Tuning a minibinder against a carboxymuconolactone decarboxylase family protein

The surface this binder covers is mostly helical, with a run of acidic side chains beside a hydrophobic patch of isoleucine, tyrosine and tryptophan. It belongs to a carboxymuconolactone decarboxylase family protein from Methermicoccus shengliensis, and the binder is a 75-residue miniprotein. The structures and binding effects here, however plausible, are computed rather than measured.

The target sequence: MPRAIAYAEKMDEGLGDALSSLYIEVWSEGDIPMKYKHLMAFAIAASNNNIESALKIVERLVKLGATRQEIIETLKLVMWTSGVQVFTDVAGPVMKELEKYGL

The starting binder: SIENMTLEEQKKLMRERLDKAFKESKKVSGFSRAAAEIYEVFLNEIVDDKRLKVMKDIAFEYMAEFKEYMKKKAN

Here is the predicted structure of the unmutated complex.
């Protein structure tokens, strides 16, 4: 559960309600299959140097059948769009996390 | 486990958990957060996009019902 929902609820009940609805809406069936939606979210988390979120998304990606190659390809896009430093910061932790799942 | 249930069993479980949260919740935002938490359990266990759409529809149905309940209670 995103920490943002609890924070938003403390600040404003309407915002908390809206973020809960947004969470359900974003992470449901749409034109982008769930695996690719998670690959996009992974790339965004990695690009923002949010290692904690990136690793949580990797766990979901493995369950969704994402391959090592798909995750590496996504990291190539992160390097191109967000720079080598961001890639250096996230690649080690991500590859270590994949080992936990036998990838 | 949830991933091994039929769709009808998953729907029944989703509704049972939402019914309980409905009875326990005192604010719209509190129920909405509980509904999102319940949805997340199914999101983590179900890989089928069509089934996740069903879970979303159930959650939104309950959220709308709770909002109406709280409006009536406030009047």
């Amino acid at each position: 559960m995103p920490r943002a929902i609890a924070y938003a609820e403390k600040m404003d009940e309407g915002l908390g309600d809206a973020l809960s609805s947004l969470y359900i809406e974003v992470w449901s069936e749409g034109d982008i299959p769930m695996k690719y939606k998670h690959l996009m979210a992974f790339a965004i988390a990695a690009s923002n140097n949010n290692i904690e979120s990136a690793l949580k998304i990797v766990e979901r990606l493995v369950k969704l059948g994402a391959t090592r190659q798909e995750i590496i390809e996504t990291l190539k896009l992160v390097m191109w769009t967000s720079g080598v430093q961001v890639f250096t910061d996230v690649a080690g932790p991500v590859m270590k996390e994949l080992e936990k799942y036998g990838l | 486990s949830i991933e091994n249930m039929t769709l009808e069993e998953q729907k029944k479980l989703m509704r049972e958990r939402l019914d309980k949260a409905f009875k326990e919740s005192k604010k719209v935002s509190g129920f909405s957060r509980a509904a999102a938490e319940i949805y997340e359990v199914f999101l983590n266990e179900i890989v089928d996009d069509k089934r996740l759409k069903v879970m979303k529809d159930i959650a939104f149905e309950y959220m709308a019902e709770f909002k109406e309940y709280m409006k009536k209670k406030a009047n």

The binder's second helix runs from the target's N-terminal region, past E9, E13 and D17, to the patch at Y23, I24 and W27. Its third helix lies against target S21, I24, E25 and the loop that follows. Each mutant is built on, and compared with, the best design so far, called the reference.

For the R33P mutant, predicted binding to the target deteriorates sharply. In helix 2, the arginine rests against target I5, forms a salt bridge with E9 and makes a backbone hydrogen bond to S20. The mutant has no reliable bound structure. Proline removes the charge and tends to break helices, and either could be responsible.

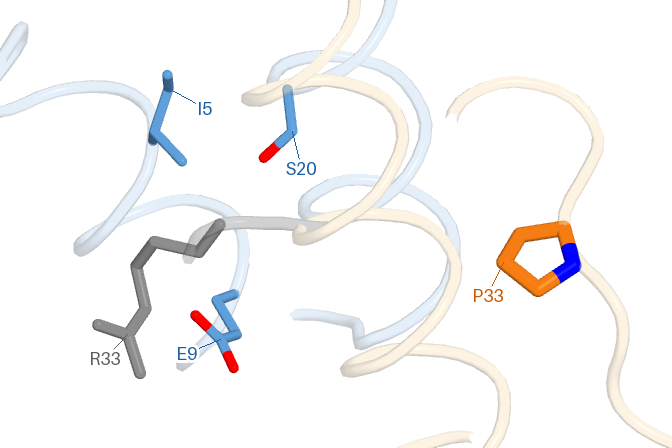
R33P laid onto the reference pose near target I5, E9 and S20, with the old side chain gray, the new one orange and target residues blue. Dashes in these pictures mark polar contacts in a single prediction; some don't hold up in repeat predictions, and the text doesn't count them.

K56I is expected to make a far poorer binder than the reference. This helix 3 lysine lies across target I24 and S28 and pairs its charge with E25. Isoleucine is shorter, branched and neutral, so it cannot keep the salt bridge, which may be why no convincing complex emerges.

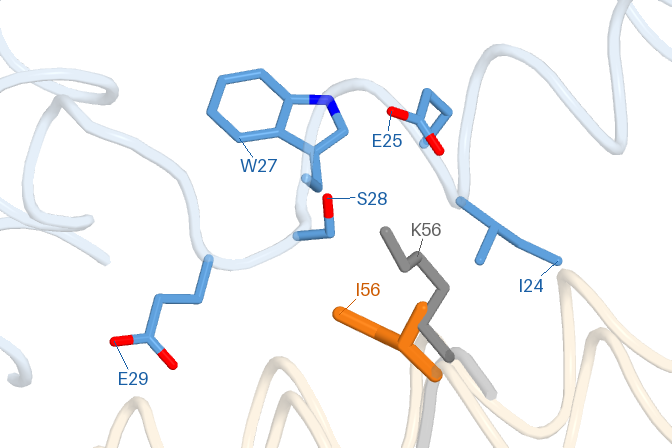
K56I beside target I24, E25, W27, S28 and E29.

Together, E40L and D49Y are predicted to weaken binding greatly. Binder E40 hydrogen-bonds to target Y23 and the backbone of M1, while binder D49 touches target E29 and hydrogen-bonds to the backbone of M34. Both carboxylates disappear and the binder's placement becomes uncertain, but the damage cannot be assigned to either substitution.

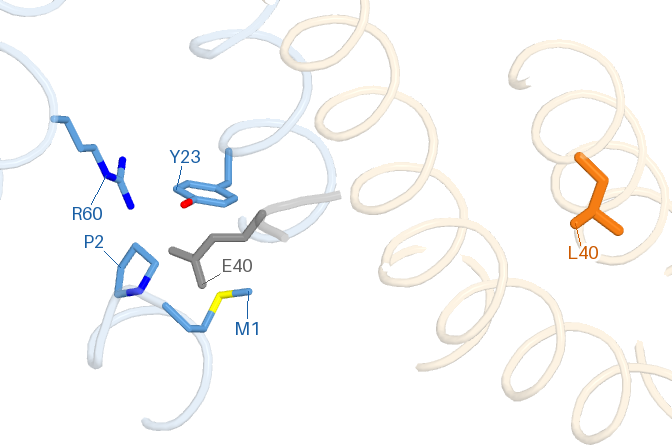
E40L laid onto the reference pose near target M1, P2, Y23 and R60.

If N44D is made, the binder is expected to bind about equally well. Its hydrogen bond from position 44 to target K63 uses the backbone and survives the swap to a similarly sized side chain, although binder V47 loses contact with K63. With no clear gain, the starting design remains the reference.

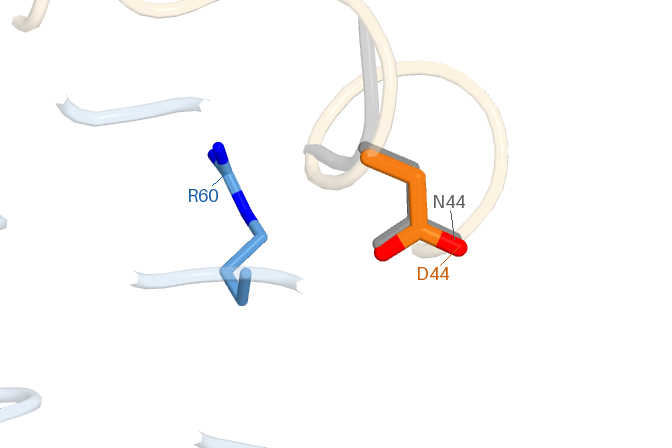
N44D beside target R60.

The mutant carrying R33E and A35S is predicted to bind much less tightly than the reference. Glutamate puts a negative charge where arginine paired with target E9, so repulsion is a reasonable guess. Binder A35 only grazes target I24, but serine is less favorable in a helix and could contribute. There is no dependable bound model to inspect.

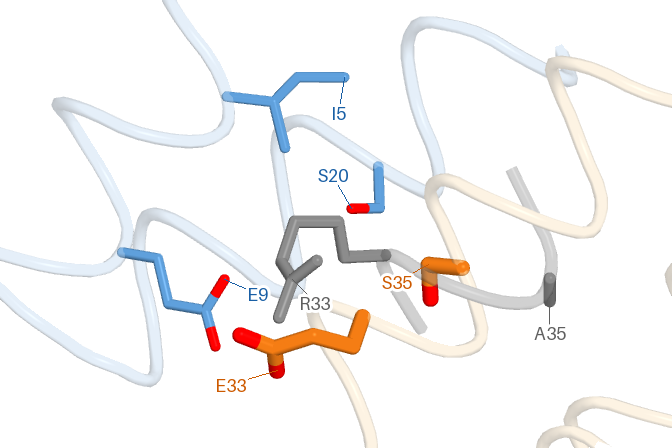
R33E and A35S laid onto the reference pose near target I5, E9 and S20.

With A36L and E37D, the predicted interaction is badly undermined. The binder's small A36 fits against target S20 and I24, and its E37 leans on target M1. Leucine may be too large for that space, while aspartate shortens the reach toward M1. The mutant finds no well-defined position on the target.

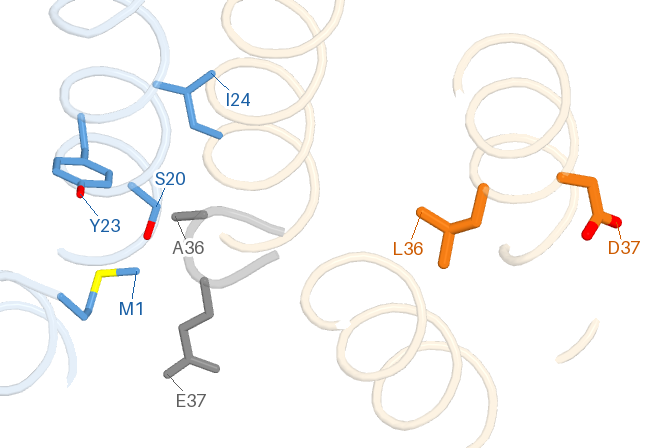
A36L and E37D laid onto the reference pose near target M1, S20, Y23 and I24.

For Y39L, modelled binding falls off steeply. The binder's tyrosine lays its ring against target I24 and W27 and hydrogen-bonds to the W27 backbone. Leucine has neither the ring nor the hydroxyl and yields no trustworthy complex, suggesting that hydrophobicity alone is not enough here.

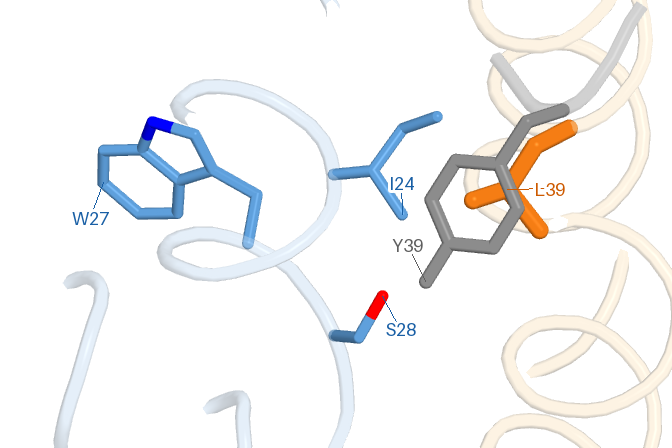
Y39L beside target I24, W27 and S28.

G30L with R33Y is expected to give a better binder than the reference. Binder position 30 trades a backbone hydrogen bond to target E9 for leucine packing against that residue. At binder position 33, tyrosine gives up the links to target E9 and S20 and covers M1, I5 and A6. Binder S29 also stops packing against target E9, and binder N44 loses its bond to target K63. The added nonpolar contact plausibly outweighs these losses, though neither substitution can claim the credit alone. Both enter the reference.

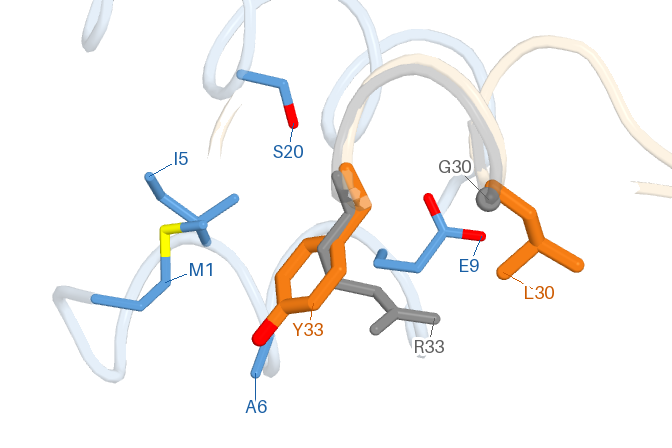
R33Y and G30L among target M1, I5, A6, E9 and S20.

K27S is predicted to weaken binding. From the loop before helix 2, the lysine forms a salt bridge with target E13, which the short, neutral serine hardly reaches. A backbone hydrogen bond from binder I46 to target R60 also goes. The charge pair seems worth having, and K27 stays.

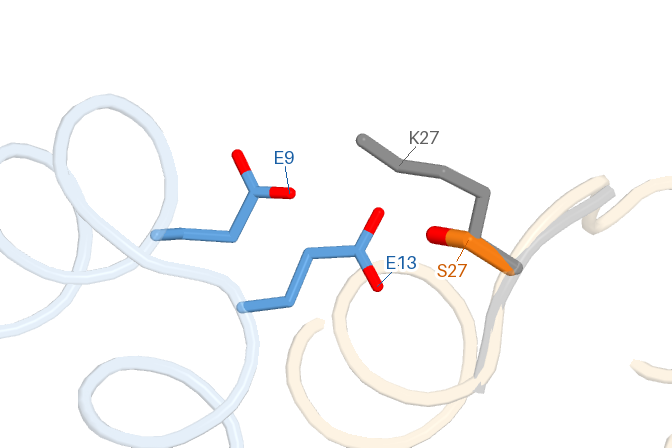
K27S beside target E9 and E13.

If V28A and D49E are made, the binder is expected to bind better. Binder position 28 only brushes target D17 with either side chain. Glutamate at 49 keeps the contact with target E29 and the hydrogen bond to the M34 backbone, and adds packing against P33 and M34. Its extra methylene offers a plausible explanation, though the alanine may also matter. Both are carried forward.

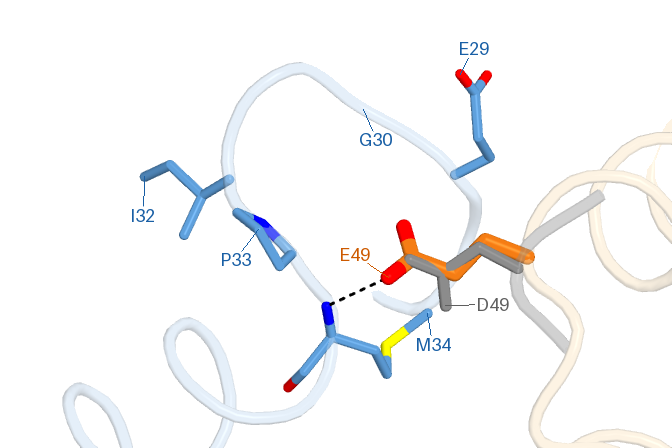
D49E beside target E29, G30, I32, P33 and M34.

The K27F and Y39F mutant is predicted to bind far less tightly than the reference. The first phenylalanine removes the charge that pairs with target E13. The second keeps a ring but lacks the hydroxyl for bonding to the backbone of target W27. No credible complex results, and since losing K27 already appears costly, the hydroxyl's own worth stays unclear.

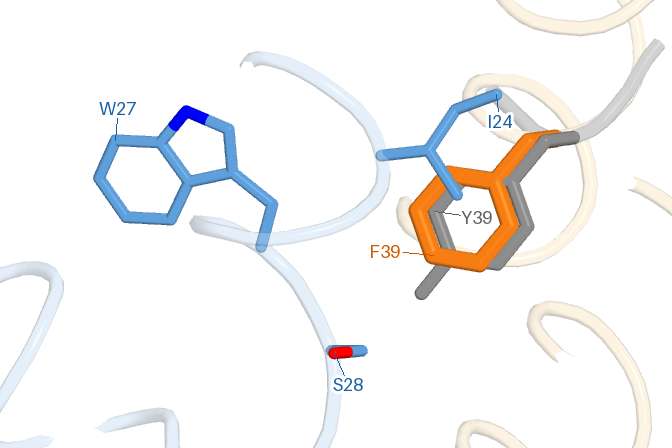
Y39F beside target I24, W27 and S28.

With V47I and M63Y, the modelled interaction is severely undermined. Locally, both side chains gain contact: isoleucine settles against target L64, and tyrosine reaches target I24 as well as the S21 that methionine touched. Elsewhere, binder F60 loses target E25, and binder E3 loses a salt bridge to target K63. The bulkier tyrosine might disturb helix 3, but the contacts do not readily explain so large a drop.

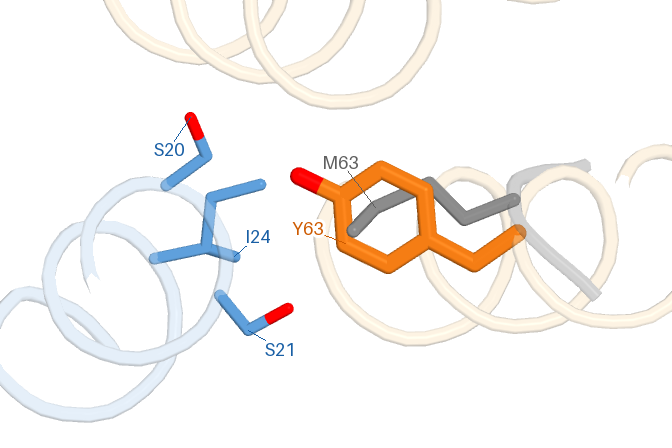
M63Y beside target S20, S21 and I24.

For V47L, predicted binding to the target improves. This loop valine skims target K63 and L64, and leucine does much the same while also brushing R60. The salt bridge from binder E3 to target K63 is lost here too, so it seems dispensable. The contacts offer no clear reason for the gain, but L47 joins the reference.

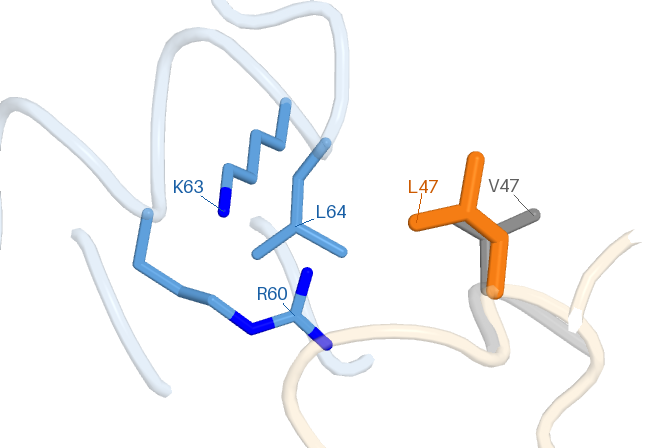
V47L beside target R60, K63 and L64.

L47V with E49D is expected to make a poorer binder than the reference. Both restore starting residues. Valine rests against target L64, and aspartate keeps target E29 and M34 but no longer reaches P33. Binder I46 regains its backbone bond to target R60. Undoing the leucine could account for the decline by itself, so this does not settle the value of glutamate at 49.

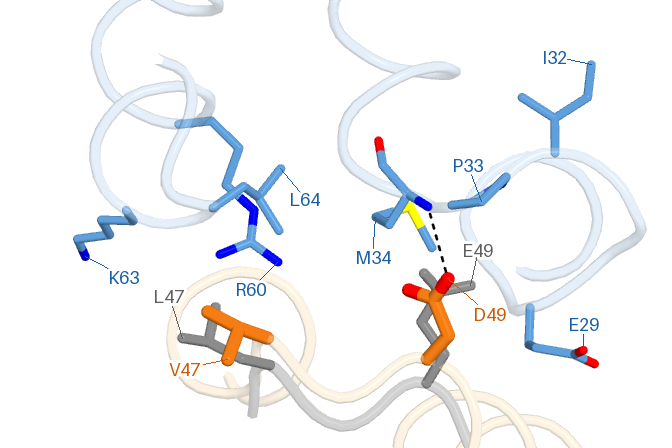
E49D and L47V with target E29, P33, M34, R60, K63 and L64.

L30H and L52Q together weaken predicted binding substantially. Histidine keeps leucine's contact with target E9 and adds a hydrogen bond to it, while binder position 52 stays at the fringe of target M34. Binder F60 loses its contact with target E25. These modest shifts leave the result largely unexplained, although replacing leucines with polar residues could unsettle the binder's own helices.

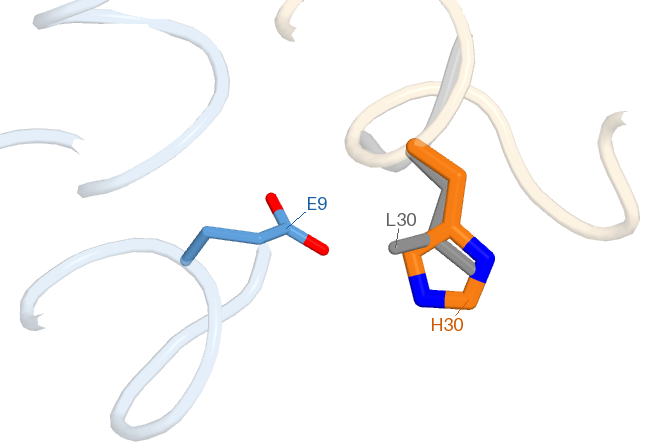
L30H beside target E9.

If K27L and S32F are made, the binder is expected to bind far worse. Leucine cannot form the salt bridge to target E13, and phenylalanine puts a large ring where a small serine hydrogen-bonds to target D17. The mutant cannot be placed with confidence, perhaps because both greasy side chains face an acidic surface.

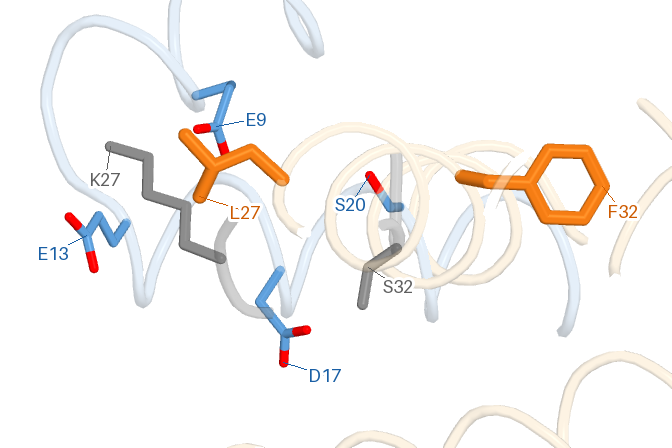
K27L and S32F laid onto the reference pose near target E9, E13, D17 and S20.

The E37Q and L43F mutant is predicted to bind less tightly than the reference. Glutamine touches target M1 as glutamate did. Phenylalanine, like leucine, lies against target W27 and spreads onto M34, H38 and R60, but the backbone hydrogen bond to R60 is gone. The wider contact may not repay that loss, or the missing charge at binder position 37 may matter.

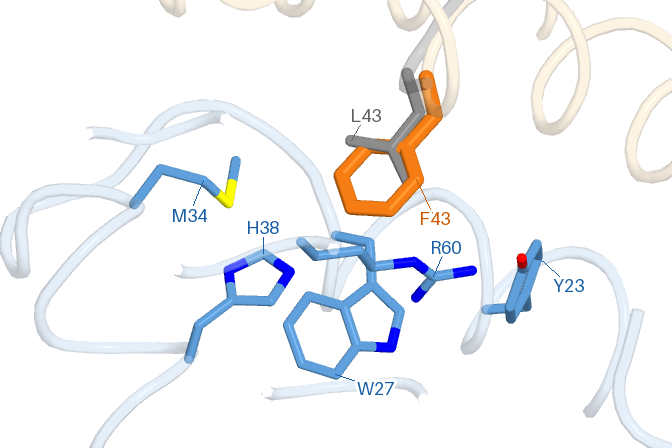
L43F among target Y23, W27, M34, H38 and R60.

With S32N and Y33R, the computed interaction suffers heavily. Asparagine still hydrogen-bonds to target D17 but loses serine's packing there. Arginine touches target I5 and A6, gives up M1 and does not recover its original salt bridge to E9. Binder K27 and S29 gain contacts with target E9, while binder F60, M63 and K67 lose theirs with target E25, S21 and D17, respectively. That pattern suggests helix 3 shifts away from the target.

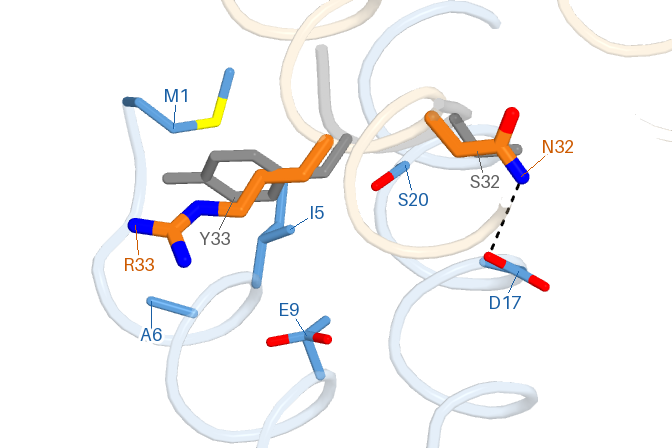
Y33R and S32N among target M1, I5, A6, E9, D17 and S20.

For S32L, predicted binding deteriorates a great deal. Leucine still touches target D17 but cannot hydrogen-bond to it. Binder K67 also loses its salt bridge to that aspartate, and binder E40 its hydrogen bond to target Y23. As a lone substitution, this is the clearest sign that position 32 suits a small polar residue, in keeping with the phenylalanine and asparagine mutants.

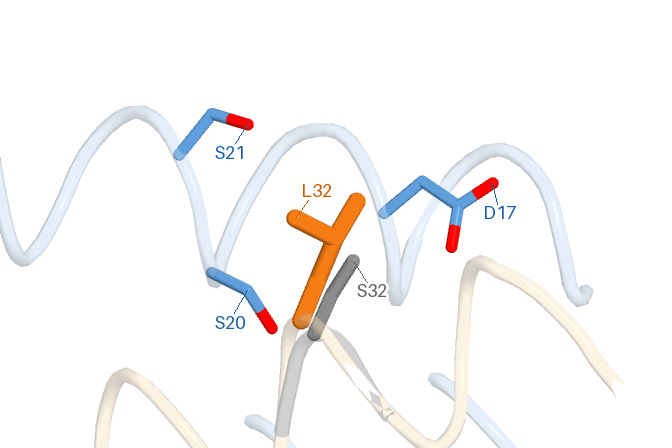
S32L beside target D17, S20 and S21.

The best design overall carries V28A, G30L, R33Y, V47L and D49E. It is predicted to bind far better than the starting design, with a confidently modelled interface.

Its sequence: SIENMTLEEQKKLMRERLDKAFKESKKASLFSYAAAEIYEVFLNEILDEKRLKVMKDIAFEYMAEFKEYMKKKAN

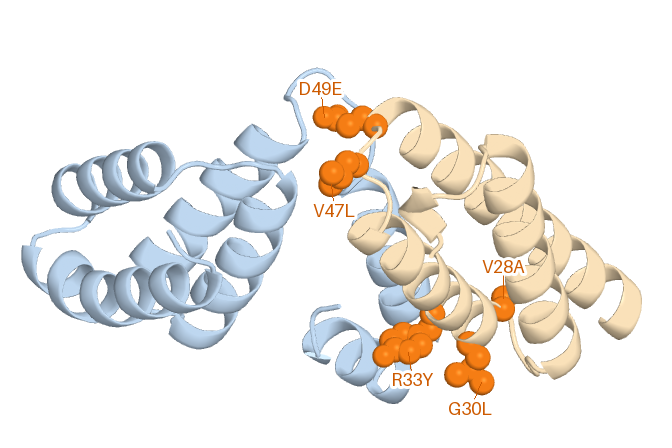
The final complex, with the target pale blue, the binder pale orange and side chains that differ from the start as orange spheres.

Along the target's acidic stretch, the predictions favor well-matched polar partners: binder K27 for target E13, binder S29 for target E9, and binder S32 and K67 for target D17. Toward the target's N-terminus they favor the binder's L30 and Y33 as a pair, with the ring covering target M1, I5 and A6.

In the middle, the favored binder keeps a small A36, an aromatic Y39, a hydrogen-bonding E40 and an aliphatic L43 around target Y23, I24 and W27. Leucine is preferred to valine at binder loop position 47. On helix 3, binder E49 reaches target P33 and M34, binder K56 pairs with target E25, and binder F60 and M63 supply nonpolar packing near target S21.

The predictions argue against removing the binder's lysines at 27 and 56, enlarging its serine at 32, putting proline at 33 or trading tyrosine for leucine at 39. Extra bulk at 36, 43 or 63 also looks risky, though that evidence comes only from paired substitutions. More contact at one site is no guarantee of better predicted binding, so each substitution is best judged by what happens across the whole interface.